# Antibody Fv variants against a Bradyrhizobium tetratricopeptide repeat protein

Target, a tetratricopeptide repeat protein from Bradyrhizobium: MAGGEYGYCLAIALKALERFDESVPLLLEQAQIVQPDAMSWFQLATAYASVGWWREAIDAYERALALDPDYAVAMFDLGGAHWNSGDAATAAEVWAAALERFPDHELSGKLRCNFSFLFSDPAAGQPGDGAR

Starting Fv (H: marks heavy-chain and L: light-chain residues, numbered sequentially along each chain; target residues have no prefix): VH: EVQLQESGPSLVKPSQTLSLTCSVTGDSITSDHWSWIRKFPGNKLEYMGYISGNGSTDYHPSLKSRISITRDTSKNQHYLQLSSVTTEDTATYYCANYPPDYWGEGTLVTVSA VL: DIVLTQSPATLSVTPGDSVSLSCRASQSVLDQLHWYQQKSHESPRLLIKYASTLVSGIPSRFSGSGSGTDFTLSINSVETEDFGMYFCQQQLGFKVTFGGGTKLEIK

A model of the two together, with the target as the first chain:
């Protein structure tokens, strides 16, 4: 319904103002219909994450990555969404893959500093053979 | 597997406060939004409100003056309080995640003098 | 509020019949519509999410279609365990609303 650059700019402004009840319907229409690209799904995902709708945020980050597998910020934020939802094992797996794929990214540096305990032991950062 | 169970009194007198507990197992209550929904006689469902994974609440406007949803993350429980009840509040009360795809078993609360 | 109107209110069928249940929204909800089944003395059970996605563990005779304002739940070859209430629910603006329900009963 709200198409073109005007609807997108309104949605982003409403998200920045934390008016998520208004921004999410516009972002969802943008991602599904008006401009179904990785950035639109990423913007929707960040809006869901901002209200703690972790399942919806994770789905939207994954859709963004399906359209652009090199979308580094989406991959790090996907790990963050899993972490915030209480799934530390999946977060560690996603972040380990992100660190390998984007080793020089600004967010890789921050991740190593803030979550080093997940990656200092290879067994702790990898799925066990049924130890879980 | 996530499981939800409501508990609390089944009979409440008019003008009192209805208090219910939802116990969640299989997931942390910080990982999702958690809601209260009630079903009236006649099969009408009403969303009441939710508490987010970060503790923020949102309430249906018709209940906003009487409802409180709170939580205790150490017990993995969330709570409904509905004040000043009348017989029109007689319903089966469910806790669920939000948007709701896992529901508790429901508890019938009767408001009667 | 977004109003969801379900029709028919009651649908009487014989096991083996195929049926369709309607849900109409007062404004577009995109694909943000879900279908629930509720049998007597049970909690609602999610059948279809996002208009057409069958939930894991739900029999394949259930299917959903539609988008925007007009949605349909279809049951191919109704079984005796399928009798009960069916509700649609939308979540476009974070404010969940439910339809009034359709009762599926044995003829």
């Amino acid at each position: 319904m709200a198409g073109g650059e005007y609807g997108y700019c309104l949605a982003i402004a409403l998200k920045a103002l934390e008016r998520f009840d208004e921004s999410v319907p516009l972002l969802l229409e943008q991602a599904q219909i008006v401009q179904p690209d990785a950035m639109s799904w990423f913007q929707l995902a960040t809006a869901y994450a901002s209200v703690g709708w972790w399942r919806e945020a994770i789905d939207a980050y994954e859709r963004a990555l399906a359209l652009d597998p090199d979308y580094a910020v989406a991959m790090f934020d996907l790990g963050g969404a899993h972490w915030n939802s209480g799934d530390a094992a999946t977060a560690a797996e996603v972040w380990a893959a992100a660190l390998e794929r984007f080793p020089d990214h600004e967010l890789s540096g921050k991740l190593r500093c803030n979550f080093s305990f997940l990656f200092s032991d290879p067994a702790a950062g990898q799925p066990g053979d049924g130890a879980r | 597997e996530v499981q939800l169970q409501e508990s609390g009194p089944s009979l409440v007198k008019p003008s009192q406060t209805l208090s219910l507990t939802c116990s969640v197992t299989g997931d942390s209550i910080t990982s999702d939004h958690w809601s209260w929904i009630r079903k009236f006689p006649g099969n009408k469902l009403e969303y009441m409100g939710y508490i987010s994974g970060n503790g923020s609440t949102d309430y249906h406007p018709s209940l906003k003056s009487r409802i409180s949803i709170t939580r205790d993350t150490s017990k993995n429980q969330h709570y409904l309080q509905l004040s000043s009840v009348t017989t029109e509040d007689t319903a089966t009360y469910y806790c669920a995640n939000y948007p709701p795809d896992y529901w508790g078993e429901g508890t019938l609360v009767t408001v009667s003098a | 509020d977004i109003v969801l109107t379900q029709s028919p209110a009651t649908l009487s069928v014989t096991p083996g019949d195929s049926v369709s249940l309607s849900c109409r929204a007062s404004q577009s909800v995109l694909d943000q519509l879900h279908w629930y089944q509720q049998k007597s003395h049970e909690s609602p059970r999610l059948l279809i999410k996002y208009a057409s996605t069958l939930v894991s563990g739900i029999p394949s005779r259930f299917s959903g279609s539609g988008s925007g304002t007009d949605f349909t739940l279809s049951i191919n070859s109704v079984e005796t365990e399928d009798f009960g209430m069916y509700f649609c629910q939308q979540q476009l603006g974070f404010k969940v609303t439910f339809g009034g329900g359709t009762k599926l009963e044995i003829k």

All structures and binding effects described here were computed, and none is an experimental measurement.

## The Arg55 region and the hydrophobic patch

Round 1 introduced H:Asp32Gln in CDR-H1, where the aspartate formed a salt bridge with target Arg55. Relative to the starting design, the initial reference, this was predicted to be deleterious. Glutamine only grazed Arg55, so the lost charge pair probably went uncompensated.

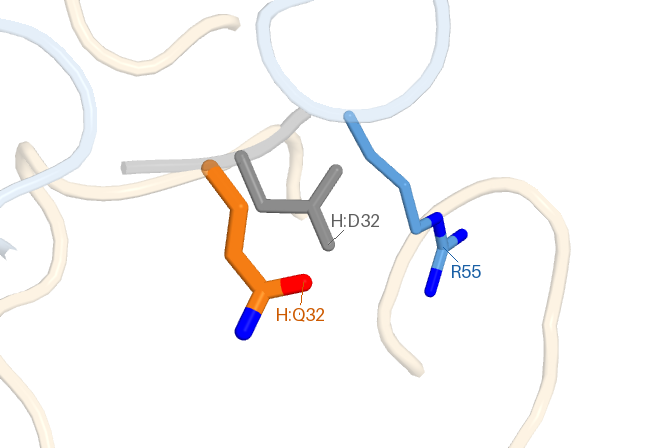
H:Asp32Gln beside Arg55, with the old side chain in gray, the new one in orange and the target in blue. The close-ups each come from a single predicted structure, whose polar contacts are dashed; only those that persist from model to model count as bonds in the text.

Round 2 combined H:Pro99Gln with L:Phe94Trp. The CDR-H3 proline lay against Trp53 and hydrogen-bonded to Arg55 through its backbone, while the CDR-L3 phenylalanine covered a largely hydrophobic patch of Phe20, Asp21, Val24, Tyr48, Val51 and Trp53. The pair was predicted to be strongly deleterious. No reliable binding mode emerged, leaving the cause unresolved.

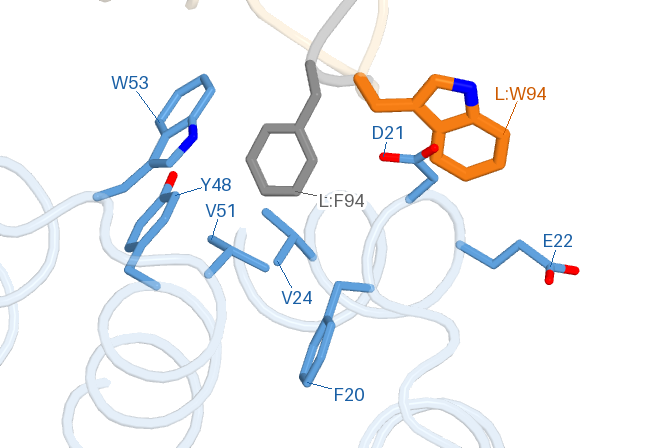
L:Phe94Trp, overlaid on the reference pose, near Phe20, Val24, Tyr48 and Trp53.

In round 3, H:Asp27Thr altered a residue without a stable target contact, H:Pro99Leu replaced the same proline, and L:Leu30Phe replaced a CDR-L1 leucine resting on Leu28 and Glu29. The prediction was strongly deleterious. The Fv could not be placed with confidence, and no single mutation could be blamed.

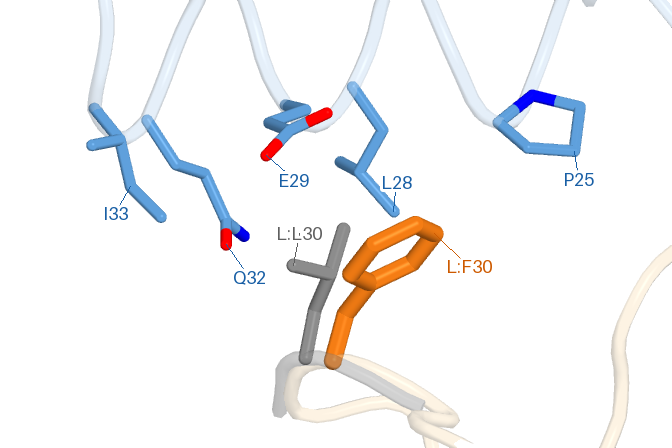
L:Leu30Phe, overlaid on the reference pose, near Leu28, Glu29 and Gln32.

## CDR-H2 and CDR-L3 around Val51

H:Ser52Gly, in round 4, removed a CDR-H2 side chain that only brushed Val51. It was predicted to be beneficial and became the reference. H:Gly53 gained a main-chain hydrogen bond with target Gly52, the H:Thr30 backbone bonded to Trp54, and H:Tyr50 met Val51, although H:Pro99 lost its bond to Arg55. Glycine's small size and flexibility probably let the loop settle against the target backbone.

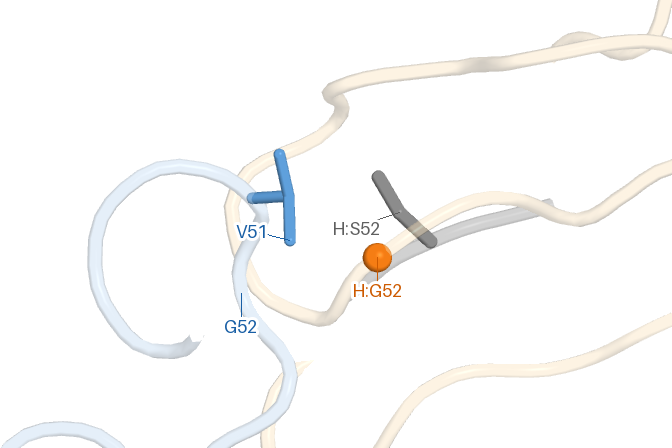
H:Ser52Gly beside target Val51 and Gly52.

Round 5 paired L:Asp31Asn, at a hydrogen-bond partner of Gln32, with L:Phe94Leu on the hydrophobic patch. Together they were predicted to be strongly deleterious. The pose was too uncertain to show why.

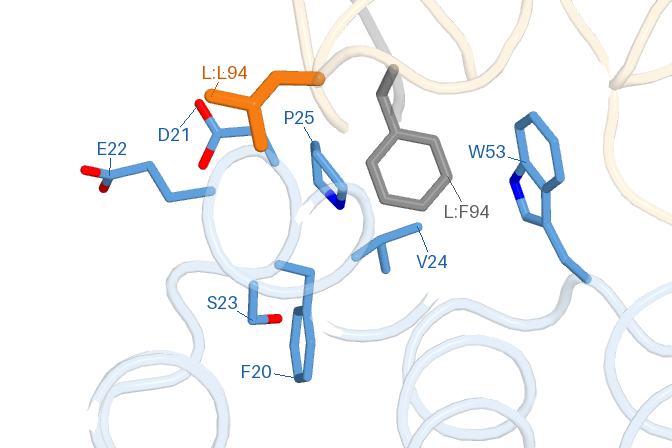
L:Phe94Leu, overlaid on the reference pose, near Phe20, Val24 and Trp53.

Round 6 made H:Ser56Thr, where the serine touched Val51, and L:Phe94Pro on the patch. A strongly deleterious effect was predicted, with no dependable pose. Proline may have distorted CDR-L3, but its effect was not isolated.

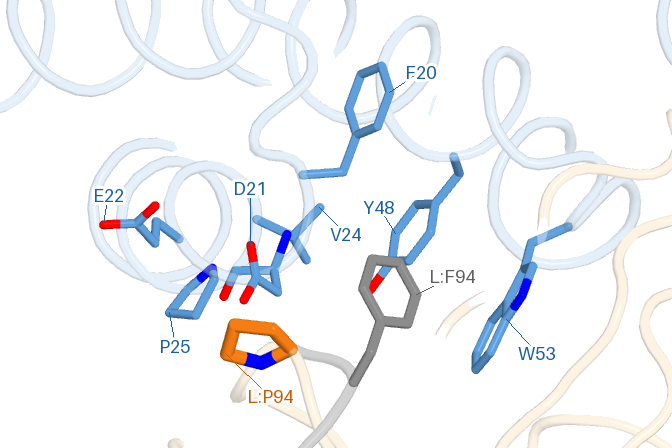
L:Phe94Pro, overlaid on the reference pose, near Phe20, Val24, Tyr48 and Trp53.

The same positions received H:Ser56Asn and L:Phe94Val in round 7, a combination predicted to be deleterious. Asparagine still touched Val51, but valine reached only Asp21 and Trp53. H:Tyr50 and H:Asn54 left Val51, and H:Asp32 came near the like-charged Glu56. Thinner hydrophobic packing may explain the result.

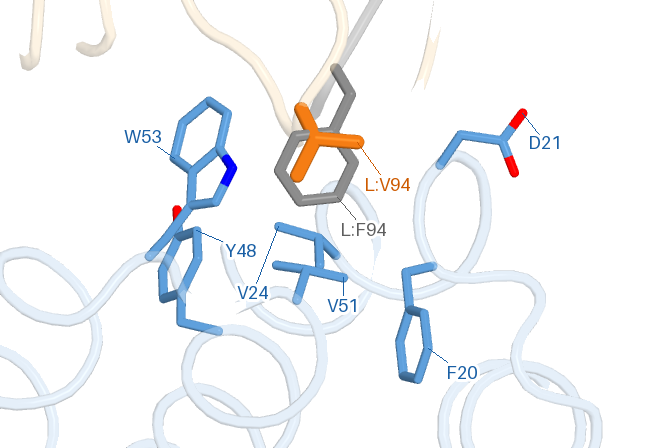
L:Phe94Val among Phe20, Asp21, Val24, Tyr48, Val51 and Trp53.

## The Gly52–Trp53 loop and its flanks

Round 8 brought together H:Asp32Gln, at the Arg55 salt bridge, H:Tyr50Trp, at a ring contacting Val51 and Trp53, and H:Tyr98Gly, at another ring on Trp53. The set was predicted to be beneficial and was carried forward as the reference. Glutamine now lay along Arg55 and hydrogen-bonded to it, tryptophan kept both tyrosine contacts, and H:Gly98 made no stable contact. Since H:Asp32Gln alone had been unfavorable, its effect probably depended on its surroundings; removing the H:Tyr98 ring may have made room for it.

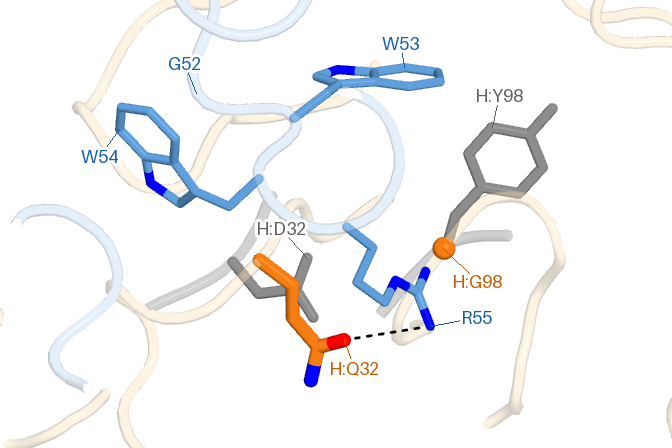
H:Asp32Gln and H:Tyr98Gly near Trp53, Trp54 and Arg55.

Round 9 tested H:Gly53Pro at the main-chain hydrogen bond to target Gly52. This was predicted to be strongly deleterious. Proline touched Val51 and Gly52, but that bond disappeared, as did those from H:Thr30 to Trp54 and H:Gln32 to Arg55. New light-chain contacts, including an L:Asp31–Arg63 salt bridge, did not compensate. The close backbone fit probably required glycine's compactness or flexibility.

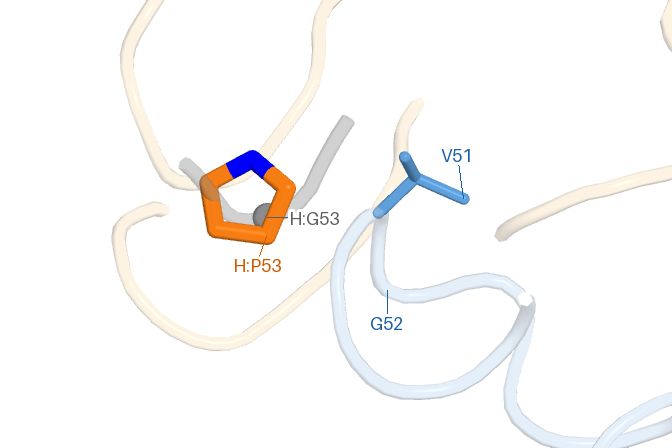
H:Gly53Pro near Val51 and Gly52, with the old binder overlaid on the new pose.

Round 10 comprised H:Trp50Phe, at the contact with Val51 and Trp53, H:Ser56Val, against Val51, and L:Gln91Phe, at the fringe of Trp53. The net effect was predicted to be neutral, and the reference was retained. Both heavy-chain replacements preserved their contacts, consistent with nonpolar groups suiting this surface, while L:Phe91 found no steady partner.

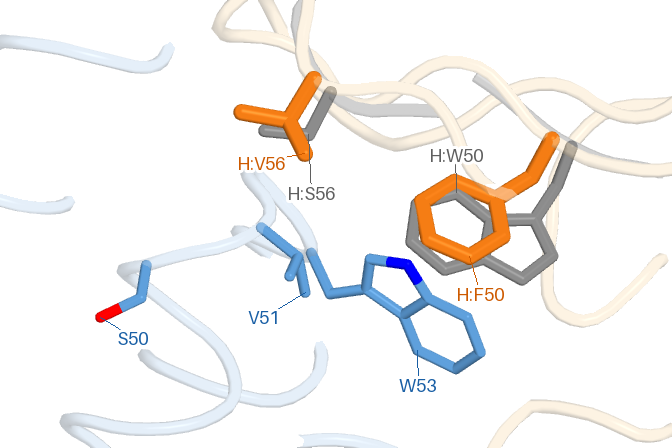
H:Trp50Phe and H:Ser56Val near Ser50, Val51 and Trp53.

In round 11, H:Gly53Tyr replaced the backbone partner of Gly52, L:Asp31Ile removed the group bonded to Gln32, and L:Gly93Leu enlarged a residue skimming Asp21, Val24 and Pro25. The trio was predicted to be strongly deleterious and gave no trustworthy pose. Losing H:Gly53 may again have mattered, though the other mutations could also have contributed.

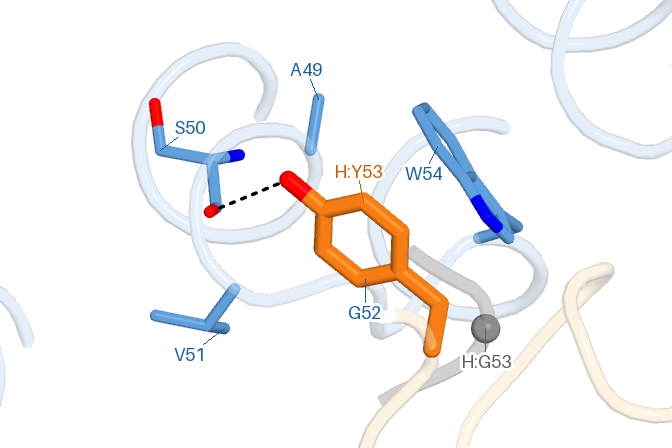
H:Gly53Tyr near Ser50, Val51, Gly52 and Trp54.

H:His33Ser, in round 12, removed a CDR-H1 ring that leaned on Trp53. The mutation was predicted to be deleterious. Serine hydrogen-bonded to Trp53 and the Gly52 backbone, but the pose shifted, separating H:Gln32 from Arg55 and breaking the H:Thr30–Trp54 bond. The histidine ring probably helped hold the heavy chain in register.

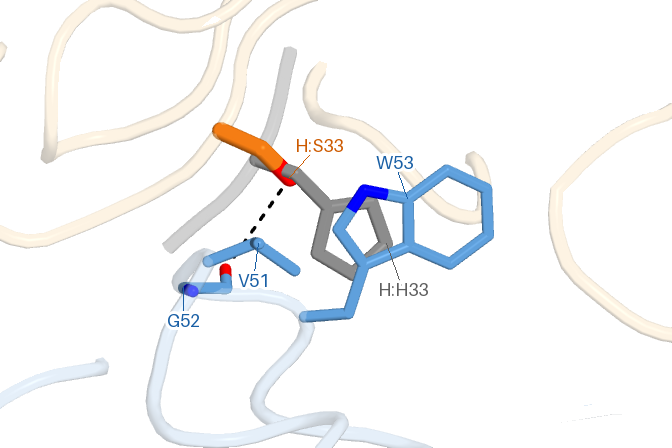
H:His33Ser near Val51, Gly52 and Trp53, with the old binder overlaid on the new pose.

## The helix bearing Pro25 and Leu28

Round 13 examined L:Leu30Ser, at the leucine resting on Leu28 and Glu29. The predicted effect was deleterious. Serine gained a hydrogen bond to Gln32 but gave up the packing, and an exposed polar bond was probably a poor exchange for buried nonpolar surface.

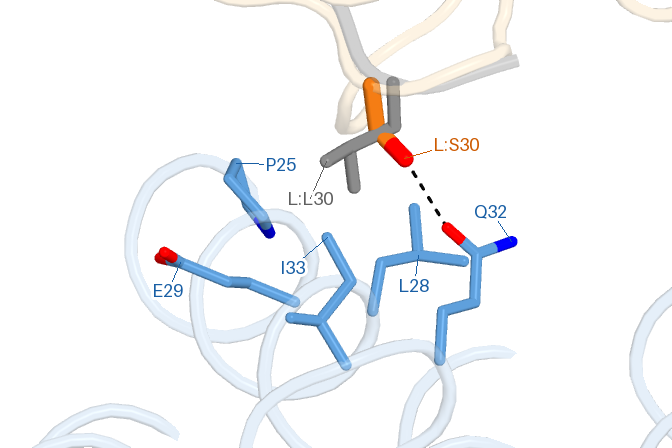
L:Leu30Ser near Leu28, Glu29 and Gln32.

Round 14 introduced L:Gly93Tyr, where glycine lightly touched Asp21, Val24 and Pro25. It was predicted to be neutral and was not adopted. Tyrosine settled on Pro25 and L:Leu92 reached Leu28, but L:Phe94 lost Tyr48, so gains and losses may have cancelled.

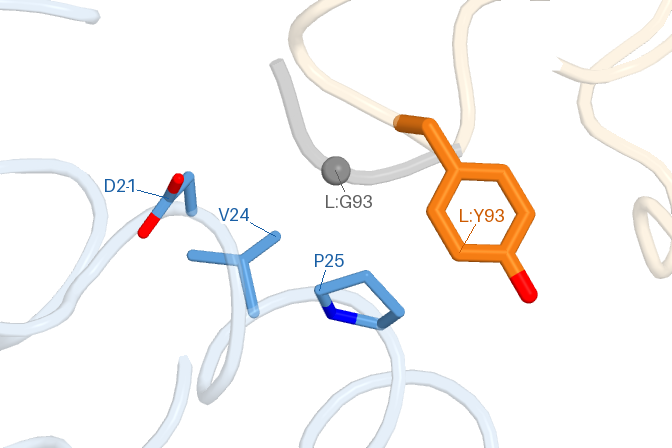
L:Gly93Tyr near Asp21, Val24 and Pro25.

## Val51, Asp21 and Arg55

Round 15 combined H:Ser56Phe, against Val51, with H:Pro99Leu, at a proline by then only marginally touching Arg55 and Glu56. The pair was predicted to be beneficial and became the reference. Phenylalanine packed against Val51, while leucine merely grazed Arg55. Greater burial of Val51 was a plausible reason, although neither mutation was tested alone.

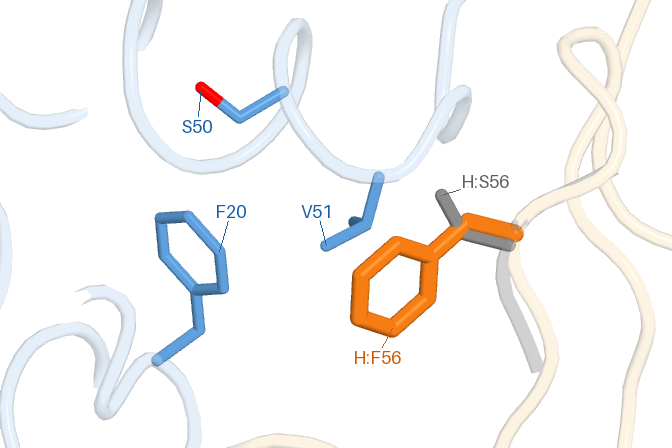
H:Ser56Phe near Phe20, Ser50 and Val51.

L:Phe94Ile, in round 16, replaced the ring covering the hydrophobic patch. This was predicted to be neutral, leaving the reference in place. Isoleucine kept Phe20, Asp21 and Trp53 but lost Val24, Tyr48 and Val51, and an L:Lys95–Asp21 salt bridge also disappeared. The contacts did not explain this tolerance.

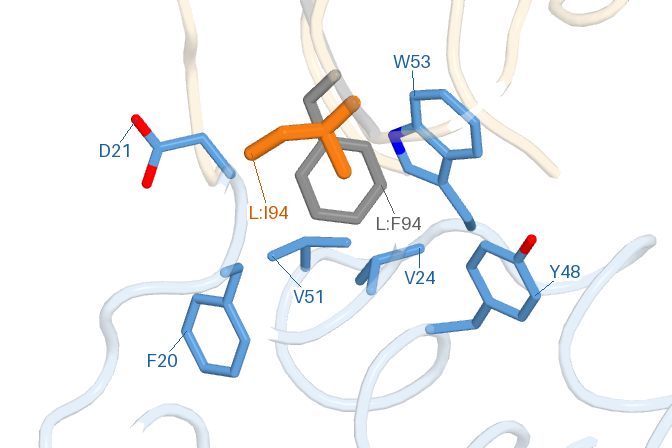
L:Phe94Ile among Phe20, Asp21, Val24, Tyr48, Val51 and Trp53.

Round 17 paired H:Leu99Glu, at the edge of Arg55, with L:Lys95Tyr, at the salt bridge to Asp21. The combination was predicted to be deleterious. Glutamate paired with Arg55, but H:Asp101 lost its own salt bridge to that residue, and tyrosine made no stable contact. One charge pair apparently just replaced another, while the one at Asp21 was forfeited.

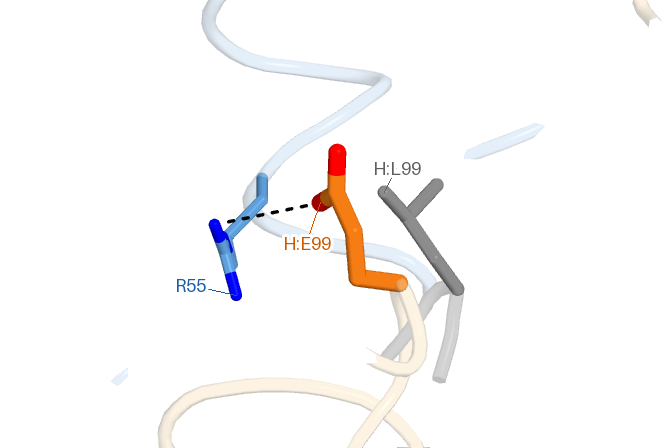
H:Leu99Glu beside Arg55.

## The resulting design and the target's preferences

The best design overall was the round 15 reference: VH: EVQLQESGPSLVKPSQTLSLTCSVTGDSITSQHWSWIRKFPGNKLEYMGWIGGNGFTDYHPSLKSRISITRDTSKNQHYLQLSSVTTEDTATYYCANGLPDYWGEGTLVTVSA VL: DIVLTQSPATLSVTPGDSVSLSCRASQSVLDQLHWYQQKSHESPRLLIKYASTLVSGIPSRFSGSGSGTDFTLSINSVETEDFGMYFCQQQLGFKVTFGGGTKLEIK

It carried H:Asp32Gln, H:Tyr50Trp, H:Ser52Gly, H:Ser56Phe, H:Tyr98Gly and H:Pro99Leu, with the light chain unchanged. Its modelled interface was confident, and it was predicted to be a large improvement on the start.

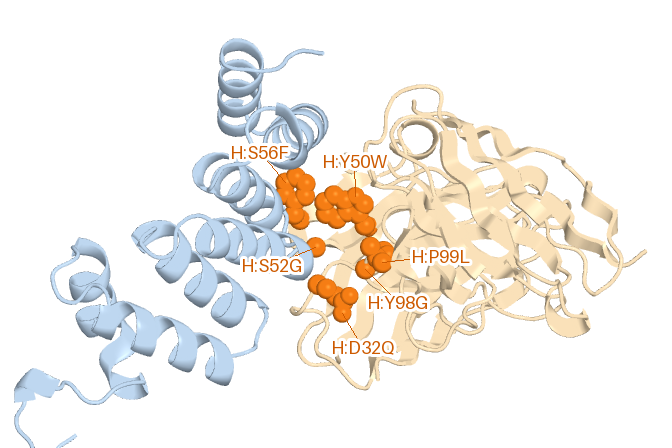
The final complex, with the target in pale blue, the binder in pale orange and the side chains that differ from the start as orange spheres.

The predictions favored a close backbone fit at target Gly52, with glycine at H:52 and H:53, surrounded by ring packing on Val51 and Trp53 from H:His33, an aromatic residue at H:50 and probably H:Phe56. Arg55 was well served by H:Gln32, in the company of H:Trp50 and H:Gly98, and by the charge of H:Asp101.

On the light chain, the predictions favored leucine at L:30 against Leu28, and phenylalanine or isoleucine at L:94 on the Phe20–Trp53 patch. Other L:94 residues fared poorly, but only in combinations. L:Asp31 retained its hydrogen bond to Gln32 and L:Lys95 paired with Asp21, though neither was mutated alone.

Added bulk at L:93 brought no predicted gain, nor did a further acid near Arg55 when combined with the loss of L:Lys95. The changes most clearly disfavored were replacing H:Gly53 and trading the packing of H:His33 or L:Leu30 for a serine's hydrogen bonds.